User: The target is a response regulator, or possibly one domain of it: MTTGLDGCRVLVVEDESLVAMLLETMLEDMGCTPVGPIGTVDEALEVIAADPGLDAALLDVNVAGRVVFPVASALAERNVPFLFSTGYGEGGLPDDWRGRPTIQKPFTEATVREALQKTLGISLA

The starting binder is a nanobody: QVKLEESGGGLVQAGGSLRLSCAASERTSSIKQMAWFRQAPGAEREFVAVIYLRLGITYYADSVKGRFTISRDNAKVTVYLQMNNLKREDTAVYFCAVALEYVVEFAPEFADYWGQGTQVTVSS

Where does it sit?

Model: It covers the target's helical residues L18, V19, M21, L22, T25, M26 and D29, plus the K105–T108 loop and helical E109 and A110, mainly using CDR2 and CDR3. Nothing here is measured: all structures and outcomes are computed predictions. Numbering runs sequentially along each chain, without an antibody scheme. Each variant is built on and compared with the reference, the best design so far.

User: Nanobody V103, in CDR3, grazes target L22, M26, F107 and T108. True or false: V103T weakens predicted binding.

Model: False, predicted binding becomes much stronger, and this is the new reference. Threonine grazes the same residues, but nanobody A107 and F110 gain contacts with the target loop, and nanobody E105 leaves target K105 and the like-charged E16. A small polar residue may let CDR3 settle better.

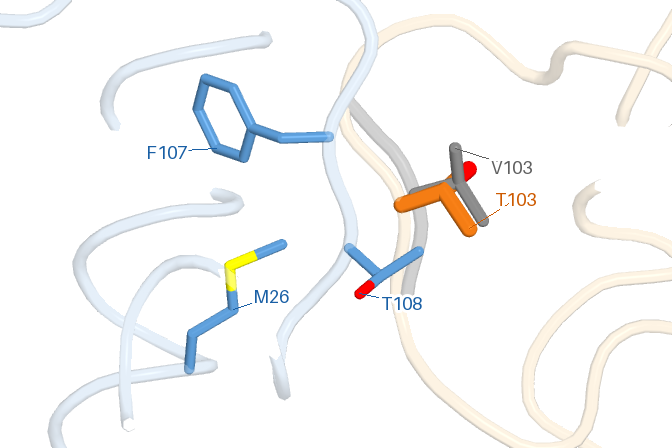
V103T beside target M26, F107 and T108, with the old side chain gray, the new orange and the target blue. Only one of the repeated predictions is pictured each time, with dashes for its possible hydrogen bonds; the text counts only contacts that most of the models share.

User: F110 in CDR3 rests against target P106, F107 and T108. Is F110P worth synthesizing, judging by predicted affinity?

Model: No, it is expected to bind far worse. No reliable binding position emerges. Proline removes the aromatic ring and constrains the backbone, and either could matter.

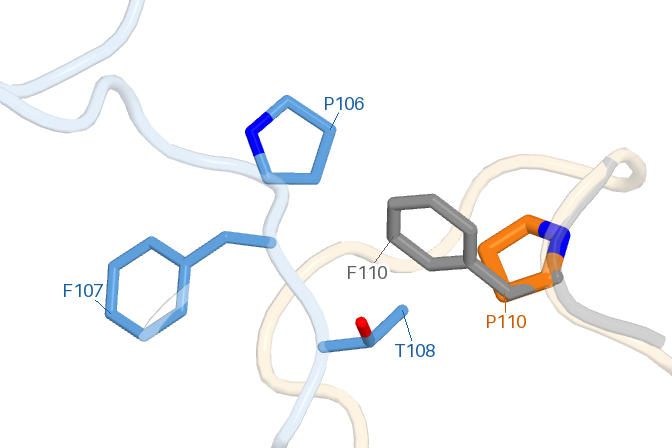
F110P overlaid on the reference pose, with target P106, F107 and T108.

User: Y52 in CDR2 lies against target L18 and L22. Does Y52L improve predicted binding?

Model: No, predicted binding drops sharply. Leucine keeps L22 but loses L18, suggesting it cannot span this hydrophobic patch.

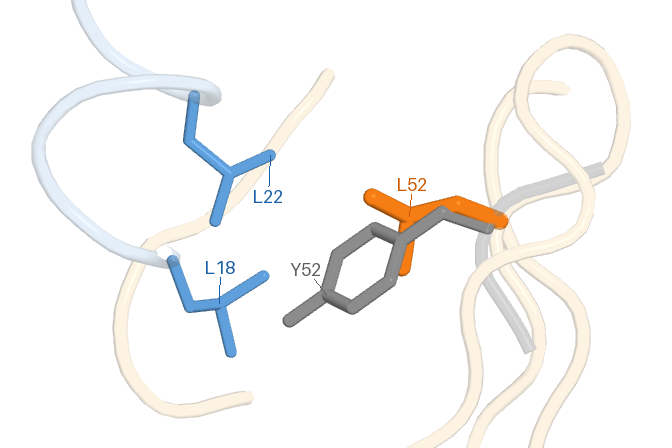
Y52L with target L18 and L22.

User: Y102 in CDR3 contacts target T25 and M26 and hydrogen-bonds to E109, backbone to backbone. True or false: Y102N weakens predicted binding.

Model: True. Asparagine keeps M26 and the backbone bond but loses T25. It hydrogen-bonds to target D29, and nanobody R54 gains a salt bridge to target E28, yet these apparently cannot replace the ring's packing.

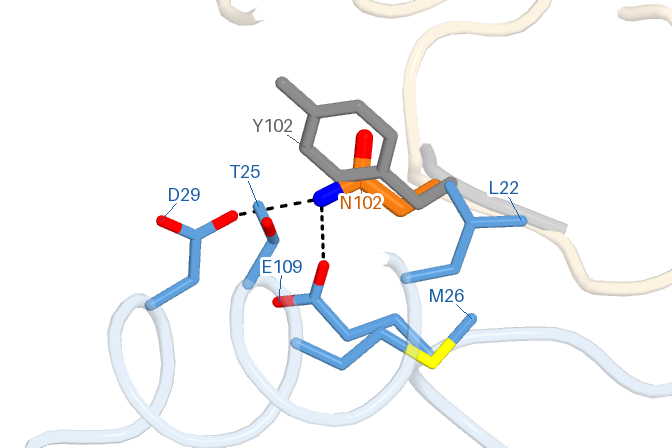
Y102N with target L22, T25, M26, D29 and E109.

User: A107 in CDR3 sits against target P106. Is A107P worth making?

Model: Yes, it is predicted to bind better, and it becomes the reference. Proline keeps that contact, and nanobody Y102 now reaches target L22. The proline may stiffen CDR3 in a favorable shape.

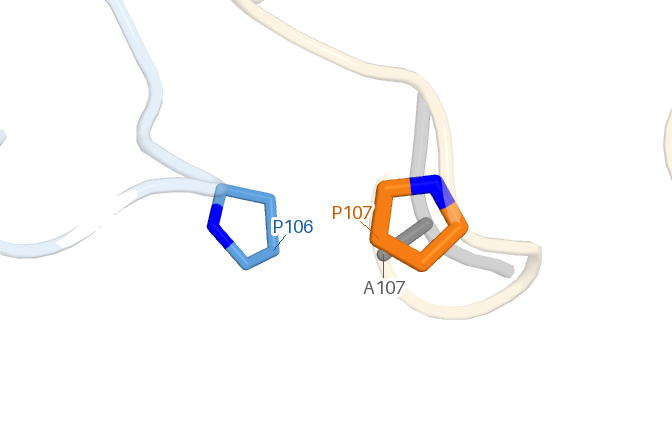
A107P with target P106.

User: K32 in CDR1 only brushes target D29. Does K32R help?

Model: No, predicted binding stays about the same, so lysine stays. Arginine keeps the positive charge and the same faint contact.

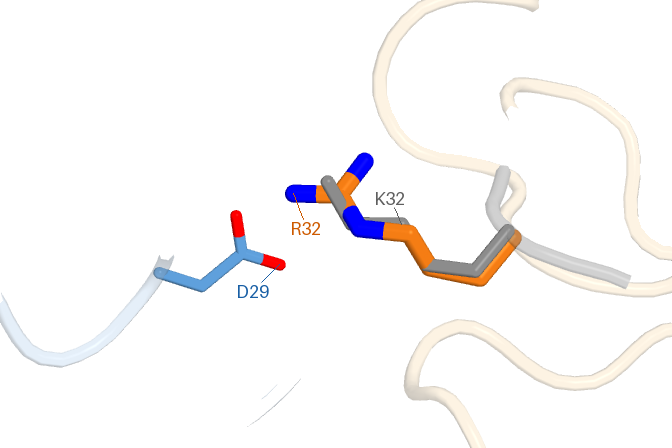
K32R with target D29.

User: Nanobody E105, in CDR3, leans on target P106. True or false: E105G weakens predicted binding.

Model: False; it barely shifts, and the reference stands. Glycine hardly reaches P106, while nanobody T103 moves closer to target T108. The glutamate seems to contribute little overall.

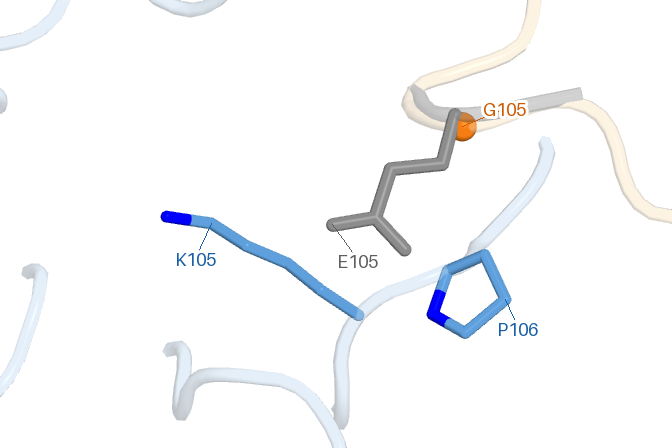
E105G with target K105 and P106.

User: Back at F110, against target P106, F107 and T108, is F110L worth synthesizing?

Model: No, it is expected to bind worse. Leucine keeps P106 and T108 but loses F107, although nanobody E105 regains target K105. A broad ring likely covers this loop better.

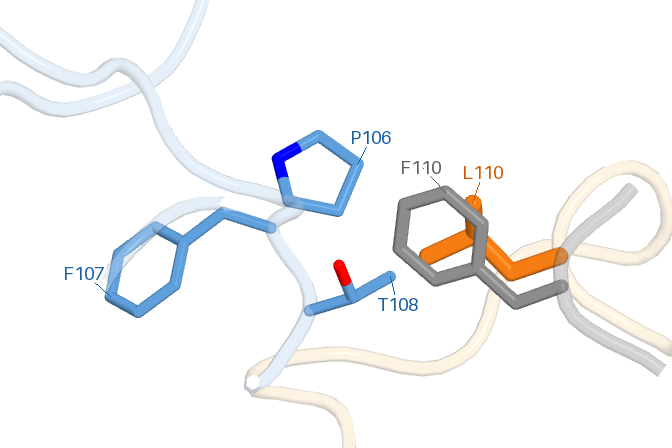
F110L with target P106, F107 and T108.

User: T103 skims target L22, M26, F107 and T108. Does T103Q improve modelled binding?

Model: No, it is predicted to be far worse, with no dependable placement on the target. Glutamine is also polar, but may be too long for this space.

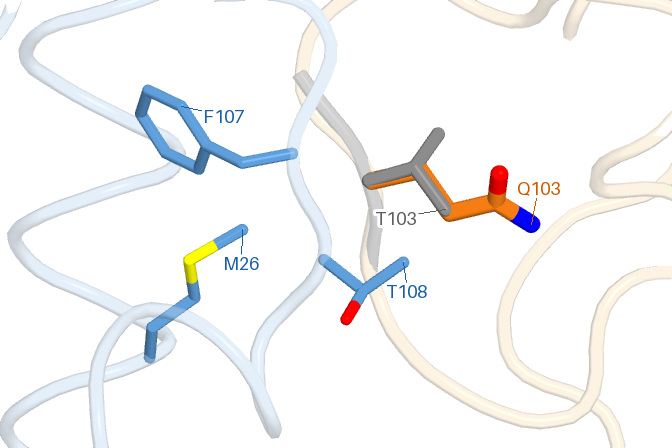
T103Q with target M26, F107 and T108.

User: T103 and F110 both border target F107 and T108. True or false: T103V+F110L weakens predicted binding.

Model: True, greatly. Valine keeps threonine's light contacts, leucine again loses target F107, and nanobody E105 returns to target K105 and the like-charged E16. F110L alone costs less, which supports threonine's value at 103.

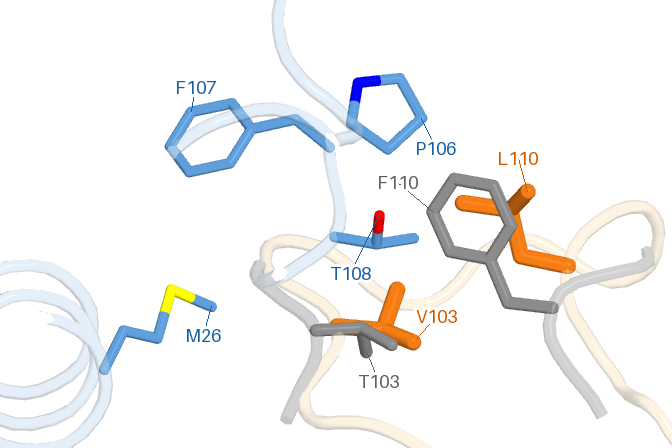
T103V+F110L with target M26, P106, F107 and T108.

User: Given K32's faint contact with target D29, is K32S worth making?

Model: No, its computed binding is much weaker. Its placement is uncertain, and that faint contact doesn't explain the drop. Since arginine is tolerated, length or positive charge may matter near this acidic surface.

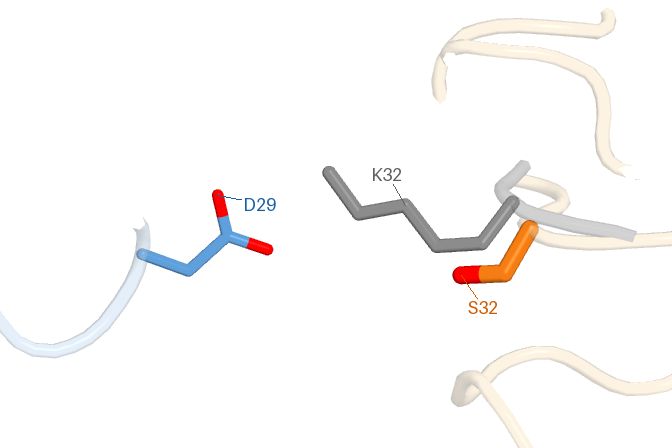
K32S with target D29.

User: In CDR3, E101 rests on target T108 and hydrogen-bonds to it and to A110's backbone. Y102 contacts target L22, T25, M26 and E109's backbone. Does E101Q+Y102W help?

Model: Yes, predicted binding goes up, making this the reference. Glutamine keeps glutamate's contacts. Tryptophan gives up L22 but lies against E109, with added hydrogen bonding there and to D29. Nanobody K32 forms a salt bridge with target E109. The larger ring, the removed negative charge or both could be responsible.

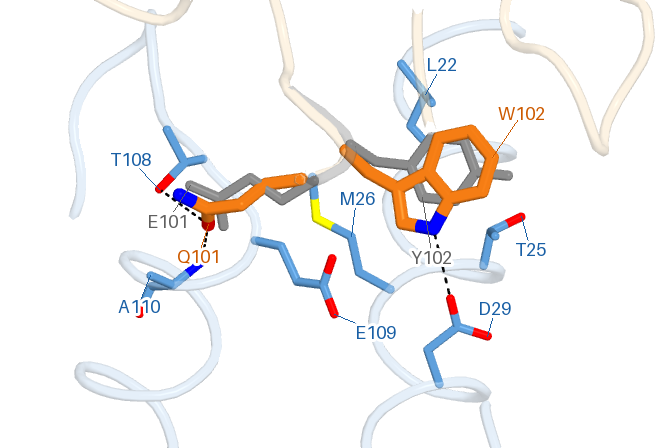
E101Q+Y102W with target L22, T25, M26, D29, T108, E109 and A110.

User: R54 in CDR2 forms a salt bridge with target D29. True or false: R54Y weakens predicted binding.

Model: True. Tyrosine finds no lasting contact. Nanobody I57 gains target L18, but K32's bridge to target E109 and some of W102's hold there disappear. Charge pairing probably anchors this edge.

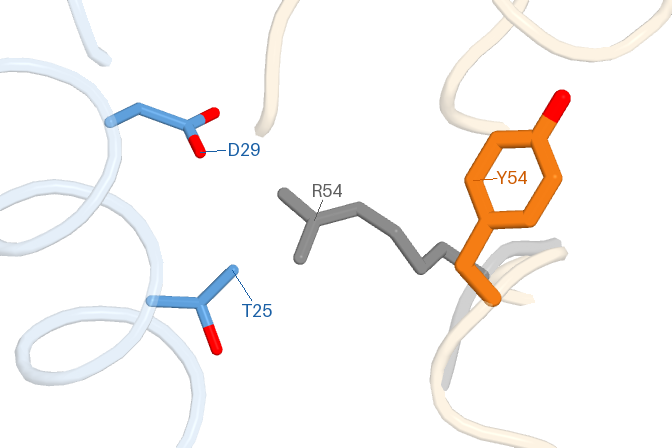
R54Y with target T25 and D29.

User: I57 in CDR2 touches target M21. Is I57V worth synthesizing?

Model: Probably not; predicted binding looks unchanged, so isoleucine stays. Valine still reaches M21, and nanobody L55 joins it, perhaps compensating for the smaller side chain.

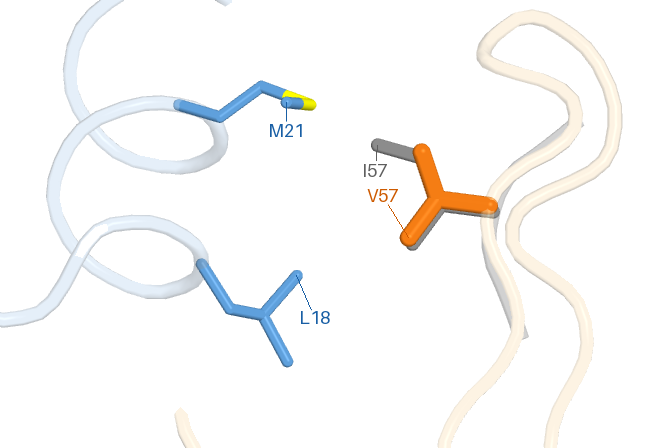
I57V with target L18 and M21.

User: Returning to Y52, against target L18 and L22, does Y52W improve expected binding?

Model: No, predicted binding is far worse, and no trustworthy pose emerges. Tryptophan may be too bulky here despite being aromatic.

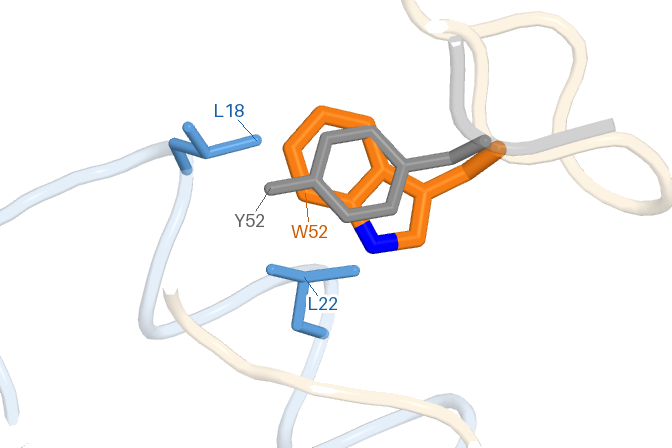
Y52W with target L18 and L22.

User: L55 in CDR2 lies at the fringe of target M21, L22 and T25, while F110 covers P106, F107 and T108. True or false: L55F+F110I weakens predicted binding.

Model: True, by a lot. F55 settles against M21 and T25, but I110 loses F107, and nanobody K32 and W102 lose contacts with target E109. The loss of F107 echoes F110L, though neither substitution can be blamed alone.

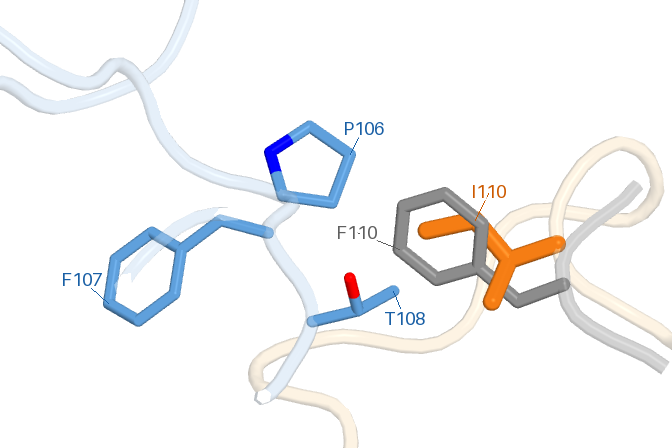
F110I, from L55F+F110I, with target P106, F107 and T108.

User: V104 in CDR3 nestles among target V19, L22, K105 and F107, and hydrogen-bonds to F107, backbone to backbone. Is V104A worth making?

Model: No, it is predicted to bind far worse. Alanine only grazes target L18, V19, L22 and F107, and the backbone bond is gone. Nanobody W102 also loses a hydrogen bond to target E109. Valine likely fills a hydrophobic hollow and holds the backbones together.

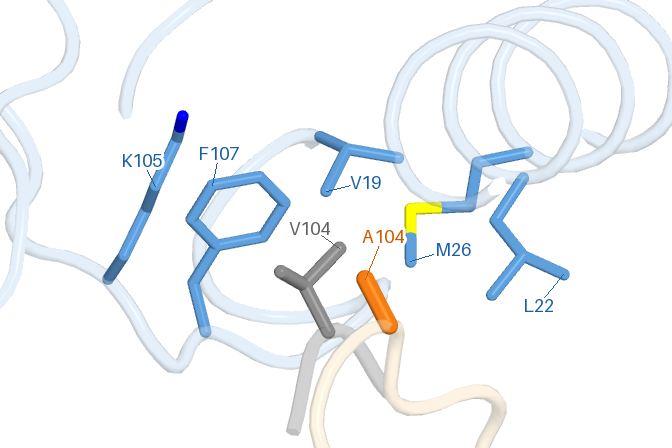
V104A with target V19, L22, M26, K105 and F107.

User: With Y52 spanning target L18 and L22, does Y52I help?

Model: No, predicted binding falls steeply. Isoleucine, like leucine, keeps only L22, and nanobody K32 and W102 lose bonds to target E109. Tyrosine's size and flat shape seem to fit best.

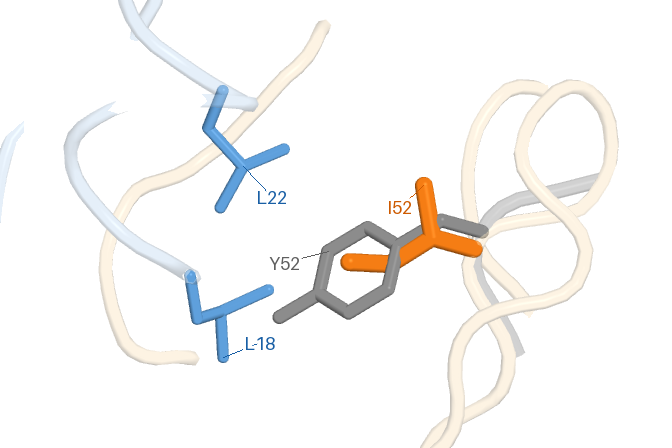
Y52I with target L18 and L22.

User: Which design is best overall?

Model: The one carrying E101Q+Y102W+V103T+A107P, predicted to bind far better than the start, with a confidently modelled interface: QVKLEESGGGLVQAGGSLRLSCAASERTSSIKQMAWFRQAPGAEREFVAVIYLRLGITYYADSVKGRFTISRDNAKVTVYLQMNNLKREDTAVYFCAVALQWTVEFPPEFADYWGQGTQVTVSS

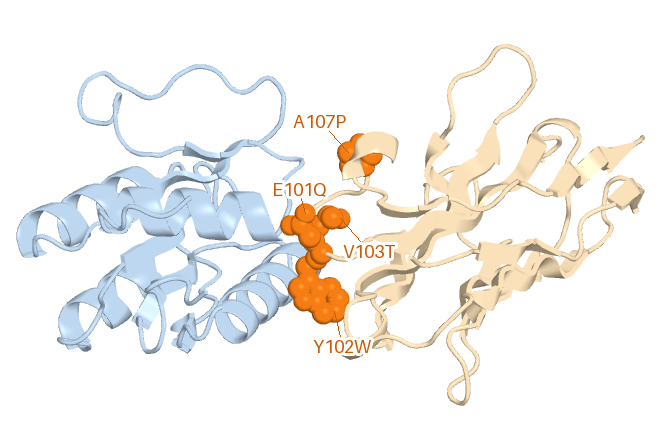
The final complex, with the target pale blue, the nanobody pale orange and the changed side chains as orange spheres.

User: What does this target want from a binder?

Model: The predictions favor closely fitted hydrophobic side chains: valine at nanobody 104 between the target's helix and loop, tyrosine at 52 across target L18 and L22, and phenylalanine at 110 over target P106 to T108. They also favor a large aromatic at 102, with tryptophan and Q101 supported only as a pair, and backbone hydrogen bonds to target F107 and E109.

Within CDR3, small, polar threonine suits 103 and rigid proline suits 107. Long, positive side chains at nanobody 32 and 54 complement the target's acidic E109 and D29. Nanobody 57 and 105 tolerate the smaller residues tried, without gain.

The predictions argue against shrinking 104, giving up the rings at 52, 102 or 110, enlarging 52 or 103, and removing the positive residues at 32 or 54.